A minibinder for an Aspergillus beta/gamma crystallin domain protein

The binder covers a surface with two characters: a largely hydrophobic helical stretch, and beside it a region of strands and loops where aromatic side chains lie among lysines and arginines. The target is a beta/gamma crystallin 'Greek key' domain-containing protein from Aspergillus, and the binder has 85 residues.

Target sequence: MRSSSFLILATALLPSAFARILSEVGTLYSGPNANGYKQWAKIDGRCRRLNPRLAENVGSLYIGEGASCDLFEDTRCEKYVYEVKPTGEDNLFDSGVGYISNSVRCDYFKDVYRVQDF

Starting binder: MSLREELIELADRYLEILESSPDPEAAFAELQRLVREAIERFKAERGMEPDDFFDELQQVMYEVDPEDEENIVIMMAVFLVVEEQ

The two are predicted to dock like this:
């Protein structure tokens, strides 16, 4: 057991802060089913390069209701690949998307009430 | 001081706080204070806006030390401080 195990327990002891952050980011994992290395992408419409552990290696992605994350083949969000909708995807390797993604952009849905536009 | 050196300093300071006081909420509040000071220094010295501090620090942390769990706690603190702006 490494000495940094206290920090794993510390995240478990800060549940309200953690829950708030999770509601405001998309969470990417290098393995399926929320395993492996993690990257947070703020839900703000900005393009984010995937970190070296997740570039072409995105196993899963989770996003809360009201938002989605787009995955792109290039590092500058120009070559669209796939949209991950709420509440996420447990395995992006099954479709091959996770092997070719190099950037991510998460944003809130627009026109949430357009279906009611009469 | 580089973002790499700042990451190392924040991690070292947080571990010291936890070792001297195991109250995680108080330790996290002190970490947030240190993060505010870092953000102000980087803004004053480099013109780095708080949102860019978050994005670039996360990249540095995963390039250098992707397995340390203190990265999660530090990024929580940075996120919350940035959202105060």

At the start, binder helix 4 lays I72, M75, M76, F79 and L80 across a patch that includes target L14, F18, I21 and W40. Helix 3 follows the more polar region from target K38 to P52, while helices 1 and 2 reach target leucines near the N terminus.

All structures here, and every gain or loss in binding, are computed predictions that no experiment has checked. Each candidate is built on and compared with the reference, meaning the best design so far.

1. Q58A shortens a helix 3 glutamine that rests against target Q39 and hydrogen bonds to the backbone of target W40. The mutation is predicted to destabilize the complex severely, and the binder can no longer be placed reliably. Alanine cannot make that hydrogen bond, which probably helps hold the helix in register with the target strand. The starting design remains the reference.

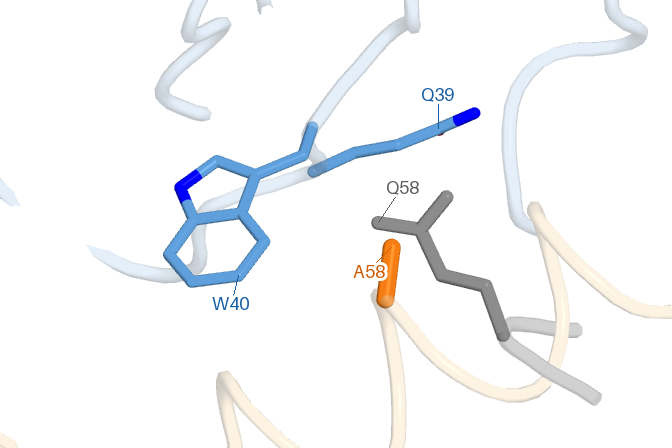
Q58A beside target Q39 and W40, with the old side chain in gray, the new one in orange and target residues in blue. Dashes in these pictures mark polar contacts in a single prediction; the description keeps to bonds found in a majority of the models.

2. Y62M replaces a helix 3 tyrosine that touches target K38 and N51 and hydrogen bonds to the K38 backbone. Affinity is expected to fall sharply, so the tyrosine stays. There is no trustworthy pose to inspect, but a flexible methionine lacks both the ring and the hydroxyl, and either loss could matter.

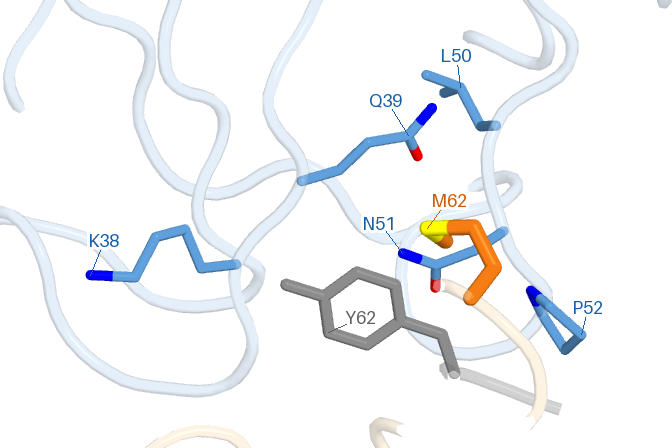
Y62M superimposed on the reference pose, with target K38, Q39, N51 and P52.

3. D51N+F79Y alters two neighbours of target K42. Binder D51, in helix 3, forms a salt bridge with it, and F79, in helix 4, lies against it and target I21, E24 and V25. Together the mutations are predicted to stabilize the complex greatly, and this candidate becomes the reference. Y79 keeps the contact with I21 and adds a hydrogen bond to E24, while binder N51 only grazes target K42 and R46. Helix 3 also resettles: F54 meets target W40, and Q59 and the Q58 backbone hydrogen bond to target N51. Binder D55 loses its salt bridge to target R46, and Y62 trades target K38 and N51 for Y37, P52 and R53. Tyrosine plausibly suits a hydrophobic site with a carboxylate at its rim, though the gain cannot be assigned to either mutation alone.

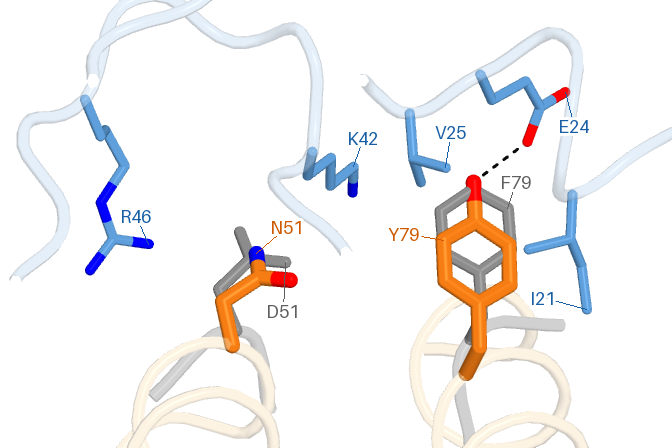
D51N+F79Y with target I21, E24, V25, K42 and R46.

4. P24R+Y62M changes a helix 2 proline that touches target L9, along with the tyrosine that now sits against target Y37, P52 and R53. This candidate is expected to reduce affinity drastically and is dropped. No dependable binding mode emerges. A charge may be unwelcome beside the leucine, but Y62M was damaging by itself earlier and could account for the result.

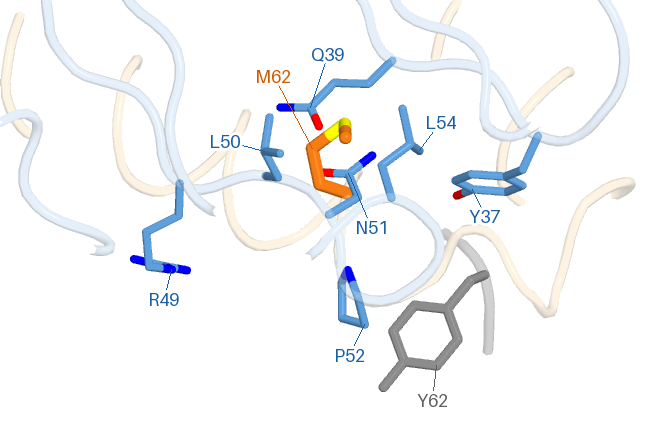
Y62M overlaid on the reference pose, near target Y37, Q39, N51 and P52.

5. F28L puts a smaller hydrophobic residue where helix 2 meets target L14. A large destabilization of the complex is predicted, with the binder's position left uncertain, and F28 is retained. Hydrophobic character alone seems insufficient here; the contact may need the reach or flat face of the ring.

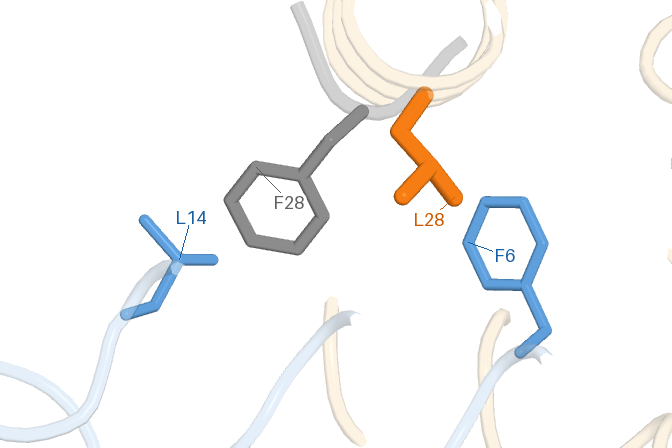
F28L placed on the reference pose, with target F6 and L14.

6. Y62L+M76W exchanges the ring next to target Y37, P52 and R53 for leucine, and enlarges a helix 4 methionine nestled among target L14, F18, I21 and W40. The pair is predicted to destabilize the complex strongly and is not kept. The model settles on no clear arrangement. A rigid indole may crowd a site that methionine can mould itself to, although the change at binder position 62 may be enough by itself.

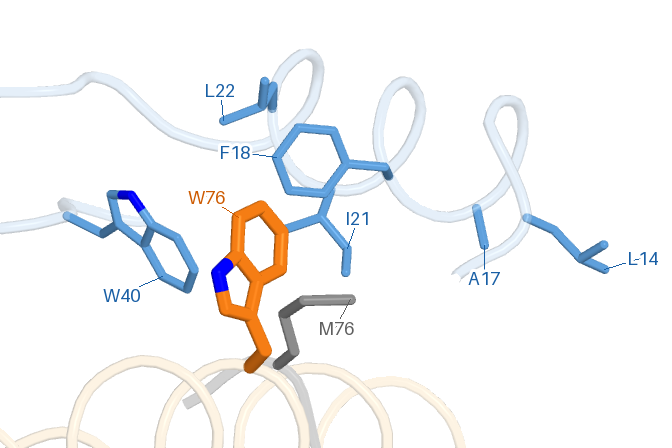
M76W among target L14, A17, F18, I21 and W40.

7. Q59V+Y79K affects both halves of the interface. Binder Q59 hydrogen bonds to target R49 and N51, while Y79 touches target I21 and bonds to E24. Much lower affinity is expected, and the reference stands. Without a reliable pose, the reasons are conjecture: valine has no polar group and favors helices less, and lysine, though it could pair with E24, would cover I21 less well than a ring.

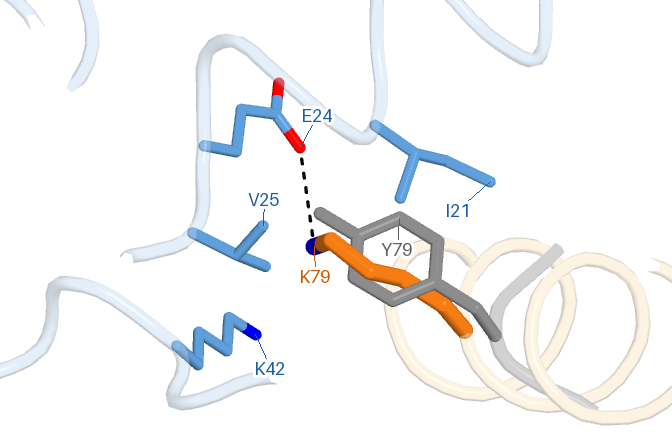
Y79K with target I21, E24, V25 and K42.

8. F54R+E83Y replaces the helix 3 phenylalanine against target W40 and a helix 4 glutamate that pairs with target K42 while lying near the like charge of target E24. The prediction is a much less stable complex, with no well-defined geometry, so neither mutation is kept. Any relief of repulsion is presumably outweighed by losing the salt bridge, the aromatic contact or both. An arginine may also be poorly placed near this basic surface.

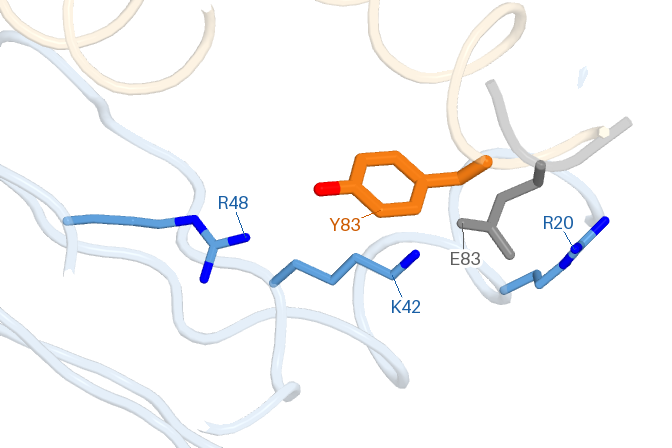
E83Y superimposed on the reference pose, with target R20, K42 and R48.

9. Y62F removes only the hydroxyl from the tyrosine that contacts target Y37, P52 and R53. It is expected to reduce affinity markedly, and Y62 stays. The binder has no credible placement. This points to a role for the hydroxyl, but the contacts do not explain it, since the reference's hydrogen bond from Y62 to target Y37 uses the binder's backbone.

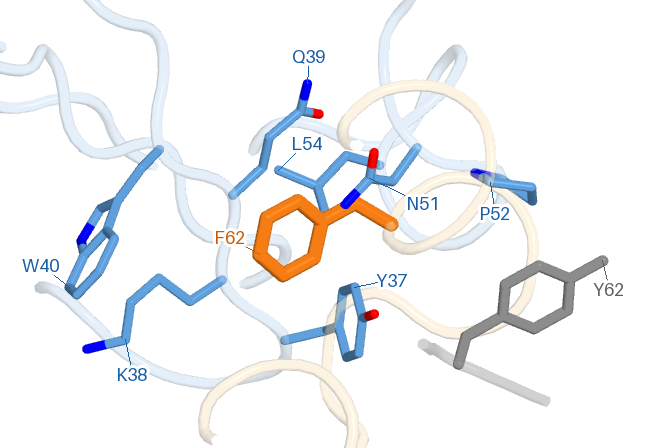
Y62F overlaid on the reference pose, near target Y37, K38, N51 and P52.

10. A27E+Y79F adds a charge at a helix 2 position with no persistent target contact, and removes the hydroxyl that bonds to target E24. The combination is predicted to destabilize the complex heavily, yields no convincing pose and is discarded. That fits a useful hydrogen bond from Y79, but the new glutamate could also disturb the binder's own fold.

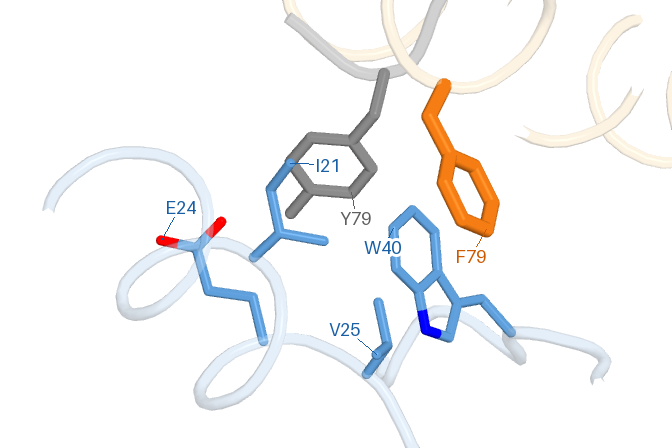
Y79F placed on the reference pose, with target I21, E24, V25 and W40.

11. L34V trims a helix 2 residue that makes no lasting contact with the target. The mutation is expected to enhance affinity and is carried into the new reference. V34 also stays clear of the target, and the differences appear elsewhere. Binder N51 hydrogen bonds to target K42, the P66 backbone bonds to target R53, and E70 meets target F6, while Q59 loses its bond to target N51. The effect is probably indirect, perhaps through a small adjustment in how the binder's helices fit together.

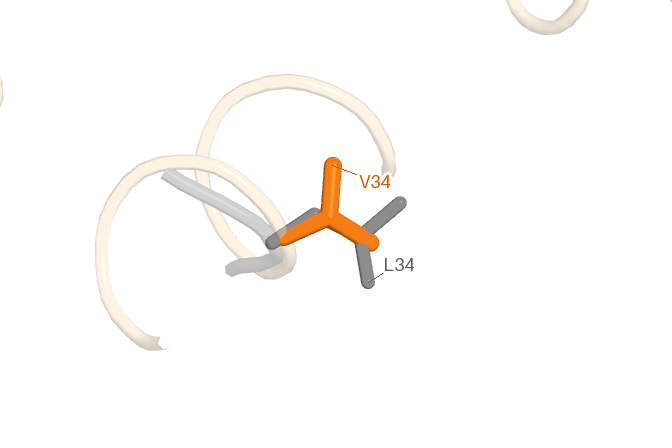
L34V, with no target residue near enough to be drawn.

12. Y62M is now made in the V34 background, where the tyrosine still lies against target Y37, P52 and R53. It is predicted to destabilize the complex and is not adopted. This time the binder stays docked, with methionine reaching Y37 and R53 but missing P52 and the backbone bond to Y37. Backbone bonds from binder Q58 to target N51 and from P66 to R53 disappear, as does the packing of binder D68 against Y37. New contacts from Q59 to the target L50 backbone and from E69 to target L7 apparently do not compensate. The tyrosine may help organize the contacts around it.

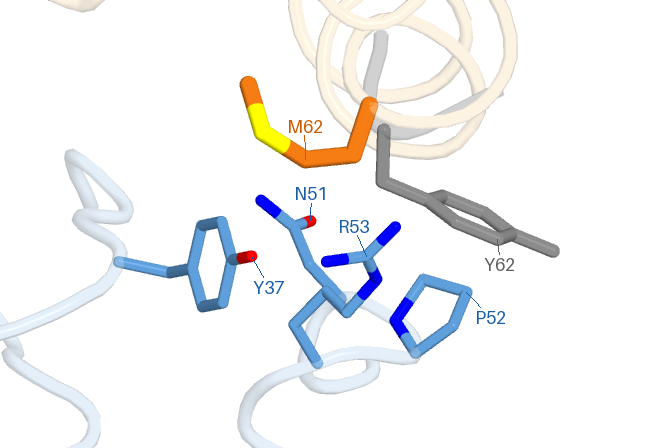
Y62M with target Y37, N51, P52 and R53.

13. D65A+D68S removes two carboxylates from the binder loop between helices 3 and 4. D65 only brushes target Y37, whereas D68 leans on that ring and holds target K38 through a salt bridge and a hydrogen bond to its backbone. A steep reduction in affinity is expected, and both aspartates stay. A65 has no regular partner, and S68 scarcely reaches K38. Hydrogen bonds from binder Q58, P66 and N71 to target N51, R53 and K38, respectively, are also lost. Serine, being short and uncharged, probably cannot anchor the loop as aspartate does.

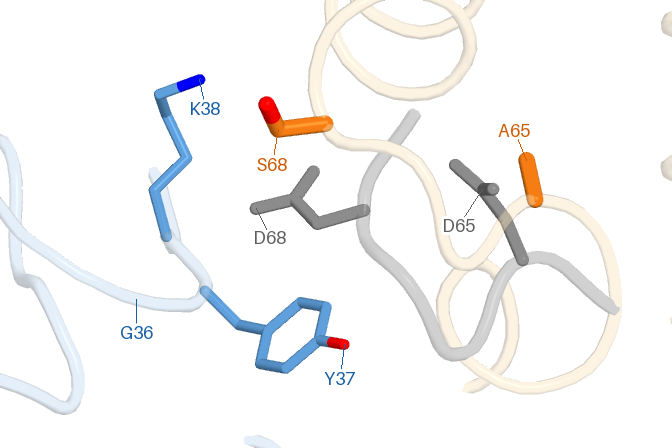
D65A+D68S beside target G36, Y37 and K38.

14. D55I+Y62I puts two isoleucines in helix 3, replacing the salt bridge partner of target R48 and the ring against target Y37, P52 and R53. This candidate is predicted to destabilize the complex profoundly, leaving the reference unchanged. Its binding mode is unresolved. Loss of the charge, loss of the ring and β-branching within the helix could each contribute.

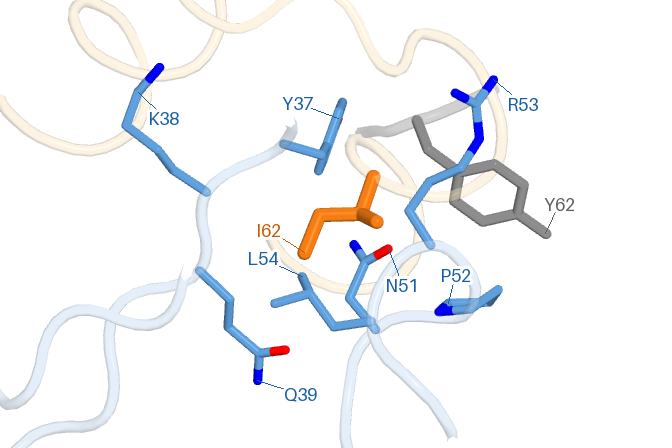
Y62I superimposed on the reference pose, near target Y37, N51, P52 and R53.

15. D65A alone changes the loop aspartate that makes glancing contact with target Y37. It is expected to reduce affinity, so D65 is retained. Alanine does not engage the target, and although binder E69 gains target L7, the Y62 and P66 backbone bonds and the packing of D68 against target Y37 are lost. D65 may therefore help shape the loop. The larger penalty in candidate 13 suggests that D68S did additional harm there.

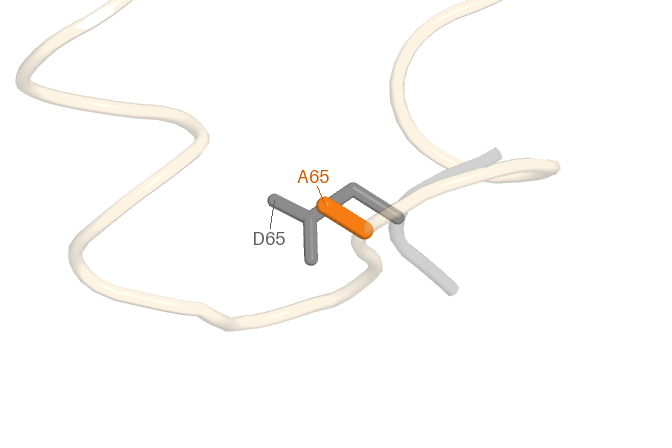
D65A, with no target residue close enough to show.

16. E25R+D55Q reverses a helix 2 charge at the fringe of target L13 and neutralizes the aspartate paired with target R48. The complex is predicted to be destabilized substantially, and the candidate is set aside. R25 now lies against L13, and Q55 still touches R48 while bonding to the target W40 backbone. Binder D52 picks up a salt bridge to R48, and Q58 meets W40. However, the same Y62, P66 and D68 contacts vanish as with D65A, suggesting that the gains come at the expense of the fit around target Y37 and R53. Neither mutation can be singled out.

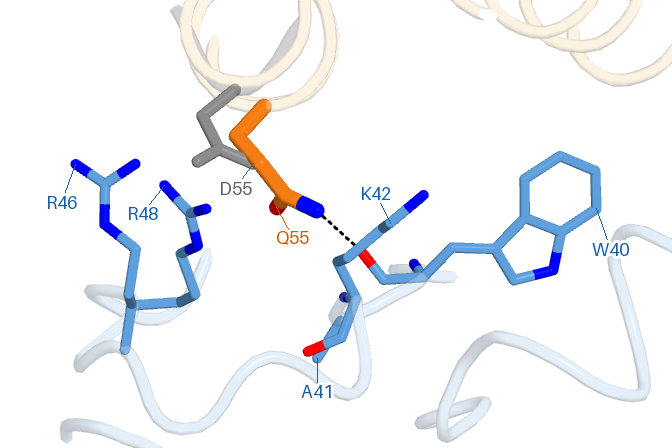
D55Q with target W40, K42, R46 and R48.

The best design overall is candidate 11, which carries L34V+D51N+F79Y. It has a confidently modelled interface and is predicted to form a far more stable complex than the starting binder.

Final binder: MSLREELIELADRYLEILESSPDPEAAFAELQRVVREAIERFKAERGMEPNDFFDELQQVMYEVDPEDEENIVIMMAVYLVVEEQ

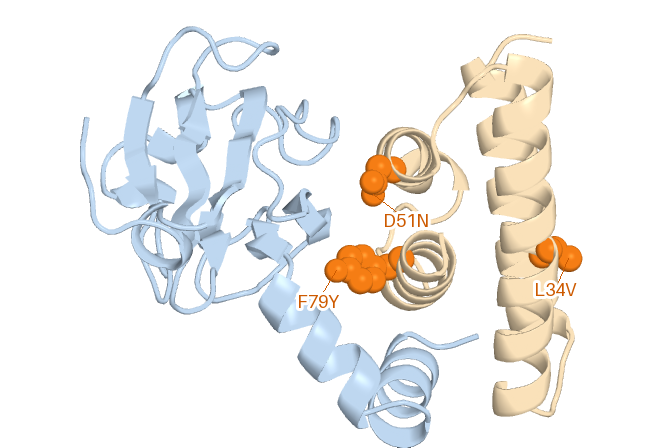
The whole final complex, with the target in pale blue, the binder in pale orange and the side chains of L34V, D51N and F79Y as orange spheres.

The predictions favor a binder that covers the target's hydrophobic helical stretch and W40 with nonpolar side chains, here F28, F54, I72, M75, M76 and L80. Of these, only F28 was changed alone, and leucine does not substitute for it. At the edge of that patch they favor Y79, which spans target I21 and E24, in combination with binder N51. Away from the interface, valine is preferred to leucine at binder position 34.

Along the target's strands and loops, the predictions favor Q58 for bonding to the target backbone and tyrosine specifically at binder position 62. They also favor D65 in the loop, and probably D55 and D68 facing target R48 and K38. The changes to avoid are shortening Q58, replacing Y62 even with phenylalanine, and stripping the loop of its aspartates. Extra bulk at binder position 76, positive charge at 24, 54 or 79, and loss of Q59 or E83 also look unfavorable, although that evidence comes only from paired mutations.